Substitutions in a minibinder for an ACR family protein

The target is an ACR family protein from Gammaproteobacteria.

Target sequence: MPRLLRRLAVLTALLLGSGLAAASDHWVELAGERFQVEIAATEAQRARGLMYRERLEPGHGMLFIHDWFGPQAYWMKNTRIPLDILYFDEQRRLVSQHRDVPPCRTRDCPVYPSGAPARYVLELNAGEAARLGVAEGAELRFGPGIPAAAE

Starting binder sequence: DELEEEVMNITFQLMPVVMKLNPDYQISGVEPELEEDGDVRVLIVTITLVNEKGEEIEIKYRVHGFFL

Structure prediction before any mutation:
Amino acid sequence: MPRLLRRLAVLTALLLGSGLAAASDHWVELAGERFQVEIAATEAQRARGLMYRERLEPGHGMLFIHDWFGPQAYWMKNTRIPLDILYFDEQRRLVSQHRDVPPCRTRDCPVYPSGAPARYVLELNAGEAARLGVAEGAELRFGPGIPAAAE
Amino acid sequence: DELEEEVMNITFQLMPVVMKLNPDYQISGVEPELEEDGDVRVLIVTITLVNEKGEEIEIKYRVHGFFL
Repeated sequence: MPRLLRRLAVLTALLLGSGLAAASDHWVELAGERFQVEIAATEAQRARGLMYRERLEPGHGMLFIHDWFGPQAYWMKNTRIPLDILYFDEQRRLVSQHRDVPPCRTRDCPVYPSGAPARYVLELNAGEAARLGVAEGAELRFGPGIPAAAE
Repeated sequence: DELEEEVMNITFQLMPVVMKLNPDYQISGVEPELEEDGDVRVLIVTITLVNEKGEEIEIKYRVHGFFL
């Protein structure tokens, strides 16, 4: 085997491992269960969210971190999968939730407001909030390396 | 245009949510505003409420999911 082909195989394996490690580097815990999360901490990341995703892996989600504590609203425009949207305050306590939010590919998409001030938003596959039985006041615990909220 | 229709549709969806949470108040003003942050926009909807005594409060919603 040529030296070049062996180096390519090693690099491919490292890239695959690196991708999986990056996906598993951040987690949150809700109702005793861990979810691997992508972080949306900039305005561009929050605005994109999970748009155009054809699937979200089981046990995965997206954590939105806002630099302003106040009423937030998300809509599902260009979102292709159904989601649960969970809103948390500065103490990481659940303040509201929207379960089984349908995809939207039209221009007339519903909005899903927090109702109360929120600092964090967690988006999961639809059905997870019901399966976990989460209610107002449920604690969201952060794993290591999650960026701090700006002031 | 299409953006203006989306802004108004979102604004109208927020009004009843705000009224339900503030039953002793009525809406006295609504102001949608698009803030730009680089290549994205955030819709800010300011809803002014007033009670029978003339006391005012403001509720600001940040609505996410807008791109330039």

All structures and outcomes here are computed rather than measured, with each effect judged by comparing predicted interfaces.

The first step makes the substitution I10H in the binder's first helix, and predicted binding is greatly reduced. Ile10 rests against the target's Trp75 and Val111, and histidine reaches the same residues. The likely fault is chemical, since a polar ring suits this hydrophobic surface less well than a branched hydrocarbon does. The starting design remains the reference, the best design so far, on which the next step is built.

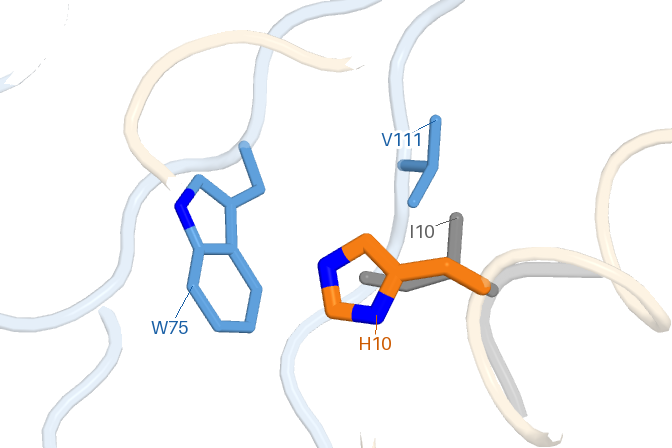
I10H, with the old side chain in gray, the new one in orange and the target's Trp75 and Val111 in blue. Dashes in these pictures mark polar contacts in a single prediction; some don't hold up in repeat predictions, and the text doesn't count them.

Step 2 tries E6D in the same helix and leaves predicted binding essentially unchanged. The shorter acid still touches the target's Trp75, while its salt bridge moves from target Lys77 to Arg107. The exchange appears to be an even one, and Glu6 stays.

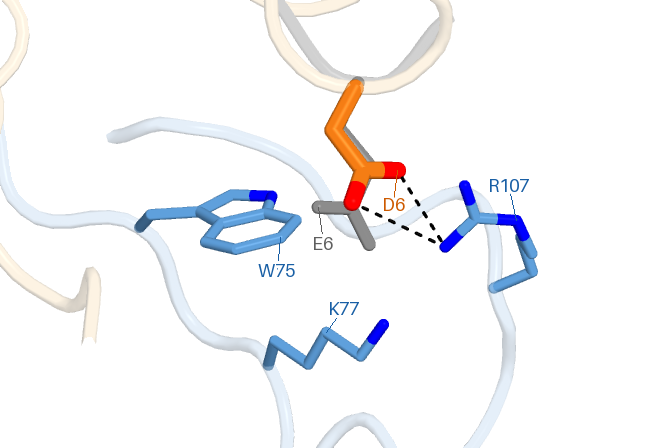
E6D beside the target's Trp75, Lys77 and Arg107.

In step 3, R62E in the binder's third strand gives a much poorer predicted binder. Arg62 lies against the target's Trp68, and its backbone hydrogen-bonds to those of Pro71 and Ala73. Glutamate gains hydrogen bonds to target His66 and Trp68 but loses the backbone link to Pro71, and the binder's neighbouring Tyr61 loses its bond to target Gly115. The new bonds seem not to repay the disturbance along this strand, so Arg62 is retained.

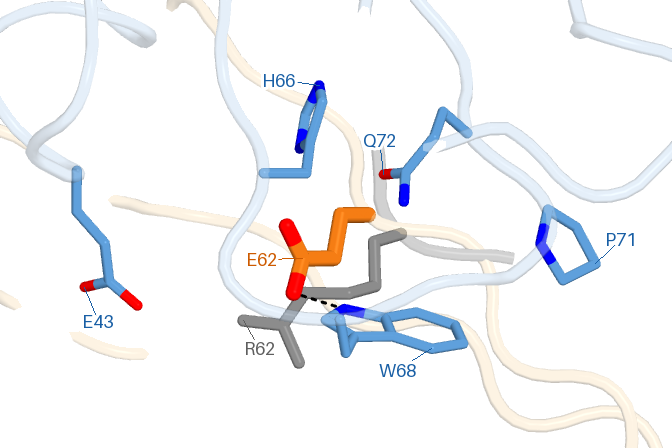
R62E with target residues Glu43, His66, Trp68, Pro71 and Gln72.

Step 4 combines E2D and I10E in the first helix, and the design scores far below the reference. Glu2 originally touches the target's Arg107, but the variant cannot be placed reliably enough to read new contacts. A charge facing target Trp75 and Val111 is a plausible cause, consistent with I10H, although E2D may contribute. Neither is kept.

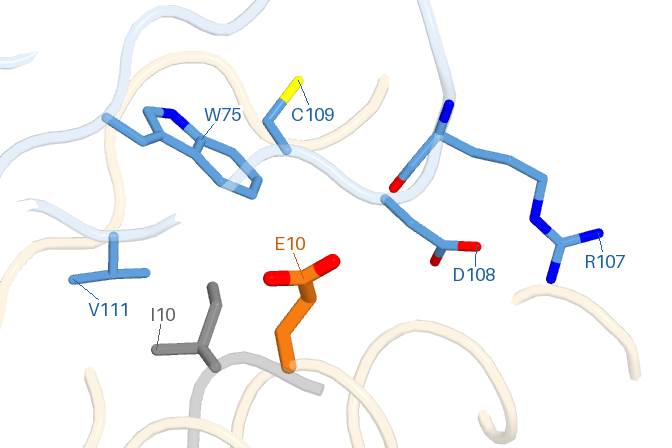
I10E near the target's Trp75, Arg107, Asp108, Cys109 and Val111.

Step 5 introduces H64N in the loop after the third strand, and the modelled interface improves. His64 hydrogen-bonds to the target's Glu43 and Gln72 and touches His66 and Tyr74. Asparagine keeps the Tyr74 contact and the backbone pairing with target Ala73, but now lies against target Arg46 and bonds to its backbone. The smaller amide may fit this site more comfortably than the ring. This design becomes the reference.

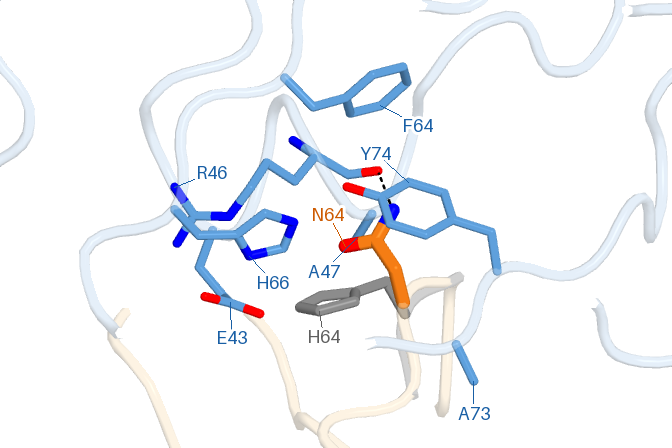
H64N among target residues including Glu43, Arg46, His66, Ala73 and Tyr74.

With F66I, farther along that loop, step 6 lowers predicted affinity. In this reference Phe66 lies against the target's Ala47, Arg48 and Met51, whereas isoleucine meets Trp75. Leaving that patch may be costly, but Phe66 itself sits on Trp75 in the starting model, so the explanation is uncertain. The substitution is dropped.

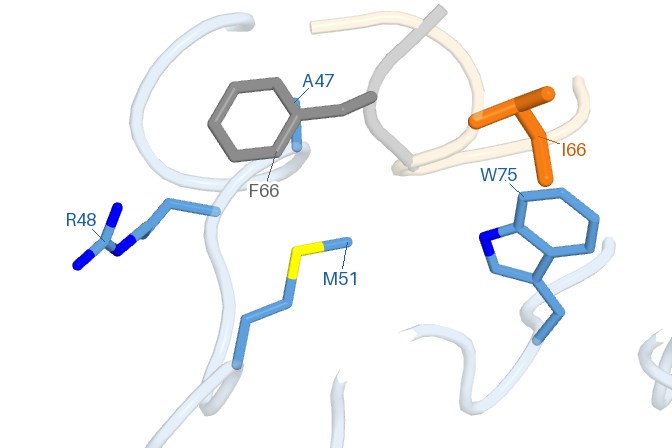
F66I with the target's Ala47, Arg48, Met51 and Trp75.

Step 7 returns to the first helix with E6T, and predicted binding is improved. Threonine stays against the target's Trp75 and gives up the salt bridge to Lys77, while the binder's Asn9 and Val40 gain contacts with target Asp108 and Ala47, respectively. Since aspartate made no real difference, a small uncharged side chain may be a better neighbour for the tryptophan than either acid. E6T joins H64N in the reference.

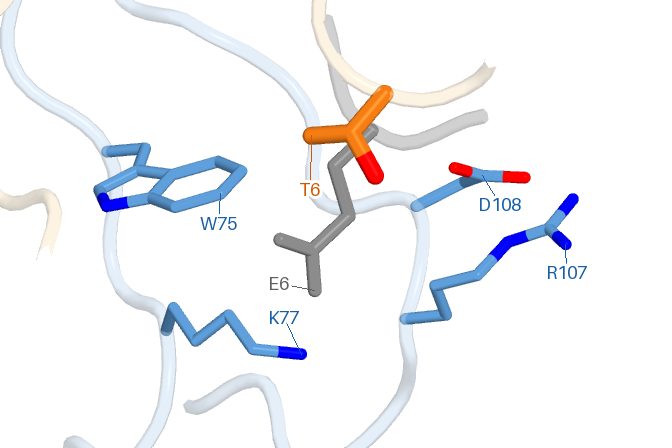
E6T beside target residues Trp75, Lys77, Arg107 and Asp108.

Step 8 pairs D37R in the first strand with F66N, and the result scores above the reference. Asp37 places an acid beside the target's Glu43, whereas arginine forms salt bridges with Glu43 and Asp67. The binder's Arg62 also switches its salt bridge from Glu43 to Asp67. Phe66, here modelled on target Trp75, becomes an asparagine that only grazes Ala47, and the binder's Phe67 leaves target Ala47 and Arg48 to cover Trp75. Better charge matching or the rearranged loop could explain the gain, and both substitutions are carried forward.

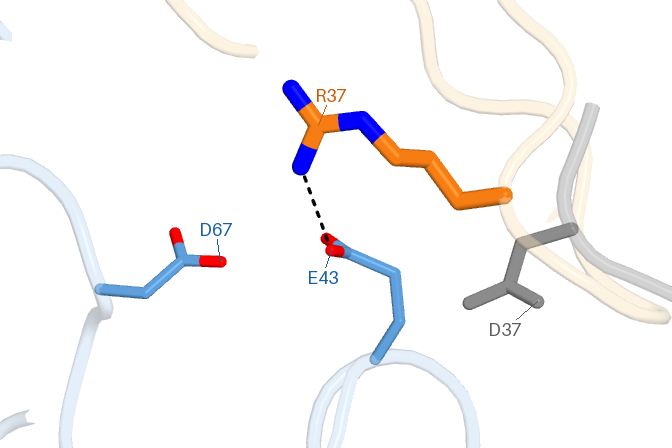
D37R with the target's Glu43 and Asp67.

In step 9, V17K in the first helix and V40S in the second strand together reduce predicted binding. Lys17 preserves valine's contact with the target's Pro113 and adds a hydrogen bond to the Val111 backbone. Ser40 still touches target Glu43 but loses Ala44, and the binder's Arg37 loses its salt bridge to Glu43. Replacing either hydrophobic side chain could be responsible, and both valines stay.

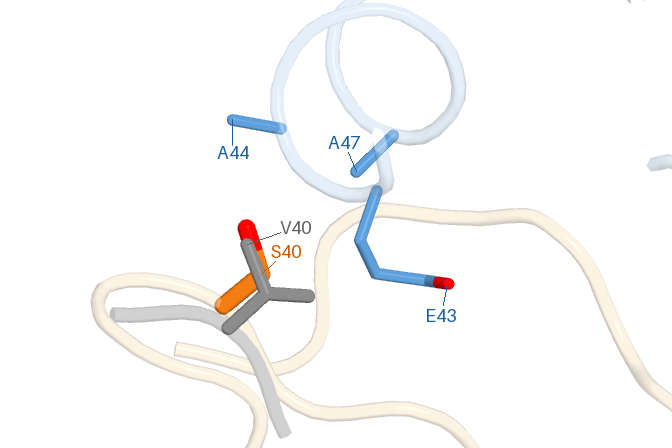
V40S beside the target's Glu43, Ala44 and Ala47.

Step 10 makes Q13M in the first helix and Y61N in the third strand, and the modelled interface deteriorates sharply. Methionine still touches the target's Pro110 and Val111 but lacks glutamine's hydrogen bonds to the backbone of Cys109 and Val111. Tyr61 spans target Pro71, Gln72, Ala73 and Pro113 and bonds to the Gly115 backbone, whereas asparagine scarcely reaches Pro71. Either loss could matter, and the pair is discarded.

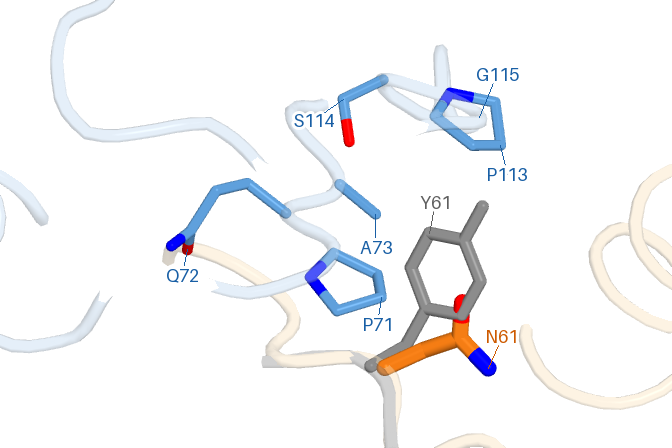
Y61N with target residues Pro71 to Ala73 and Pro113 to Gly115.

Step 11 tests Q13N alone, which is a poorer predicted binder. The shorter amide bonds to the target's Asp108 and the Cys109 backbone, but loses the bond to Val111 and the packing against Pro110 and Val111. Glutamine's extra methylene probably lets it pack and reach along the target backbone at once. The reference keeps Gln13.

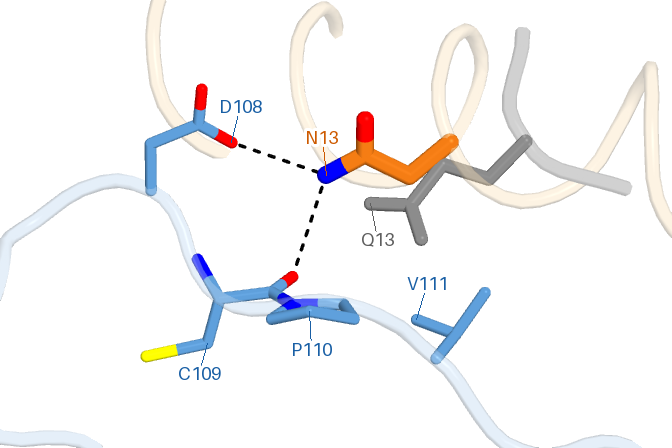
Q13N alongside the target's Asp108, Cys109, Pro110 and Val111.

In step 12, V63L in the third strand lowers predicted affinity greatly. Val63 only brushes the target's Ala73, while leucine meets Ala73 and Val111. However, the binder's Tyr61 loses its Ala73 contact and its bond to target Gly115. The larger side chain may push the strand out of position, and leucine also favors strand geometry less than valine does. Val63 remains.

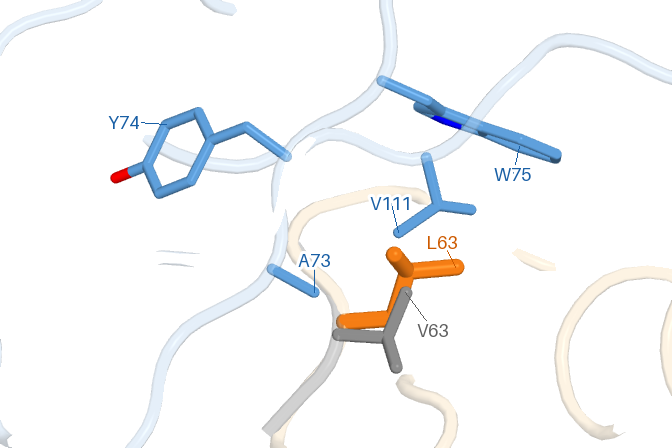
V63L with the target's Ala73, Tyr74, Trp75 and Val111.

Step 13 combines Q13T with R37N and scores far below the reference. Thr13 touches the target's Val111 but loses Pro110 and the backbone hydrogen bonds. Asn37 offers a hydrogen bond to target Glu43 in place of arginine's salt bridges, and the binder's Arg62 loses its bridge to Asp67. The result agrees with Q13N, though the cost cannot be divided between the substitutions. Neither is adopted.

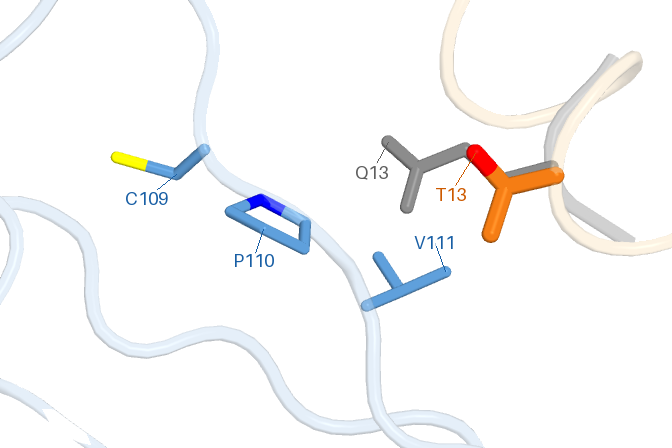
Q13T beside target residues Cys109, Pro110 and Val111.

Step 14 introduces V17I and T48D, and predicted binding is about the same. Isoleucine rests on the target's Pro113 as valine does, and binder position 48, in the second strand, makes no lasting target contact with either side chain. The reference stands.

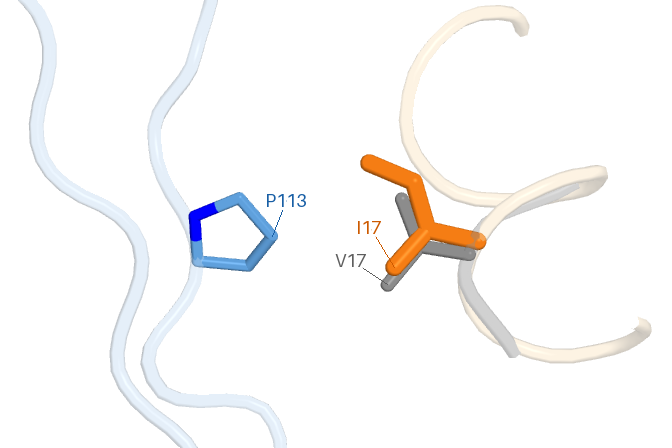
V17I with the target's Pro113.

In step 15, N9S in the first helix scores roughly level with the reference. Asn9 leans against the target's Asp108, and serine hydrogen-bonds to it instead. Either small polar residue seems adequate, and Asn9 is retained.

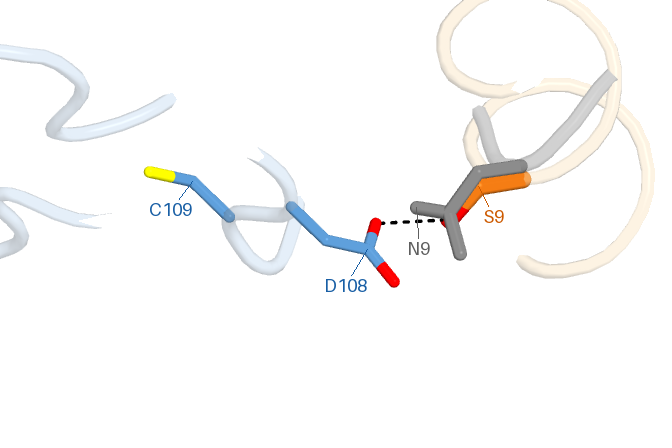
N9S near the target's Asp108 and Cys109.

Step 16 makes R37K, with little change in predicted affinity. Lysine touches the target's Glu43 without forming arginine's salt bridges to Glu43 and Asp67. Those particular bridges therefore appear dispensable, perhaps because a nearby positive charge is enough. Arg37 stays.

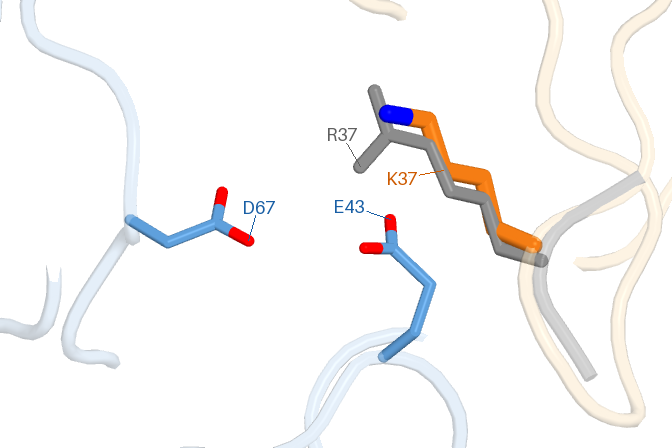
R37K beside the target's Glu43 and Asp67.

The best design overall is the reference established in step 8. It carries E6T, D37R, H64N and F66N, has a confidently modelled interface, and is a far better predicted binder than the starting design.

Final binder sequence: DELEETVMNITFQLMPVVMKLNPDYQISGVEPELEERGDVRVLIVTITLVNEKGEEIEIKYRVNGNFL

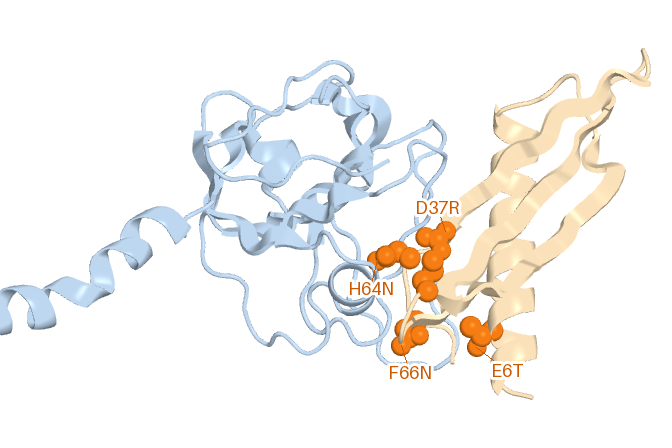
The whole final complex, with the target in pale blue, the binder in pale orange and the side chains that differ from the start as orange spheres.

The predictions favor a binder that holds this target with both a helix and a strand. On the helix, they favor hydrophobic Ile10 against target Trp75 and Val111, and Gln13 with the length and amide to reach the backbone of target Cys109 and Val111. Threonine is preferred to an acid at binder position 6, while position 9 accepts asparagine or serine and position 17 valine or isoleucine. Along the third strand and its loop, they favor aromatic Tyr61 between the target's Pro71 and Pro113, Arg62 with its backbone pairing intact, compact Val63 and the small amide of Asn64.

With less certainty, because the evidence comes largely from paired substitutions, the predictions favor a positive residue at binder position 37 facing target Glu43 and Asp67, valine at 40, and asparagine at 66 with Phe67 covering target Trp75. They argue against polar or charged residues at binder position 10, shorter side chains at 13, an acid at 62, extra bulk at 63 and isoleucine at 66.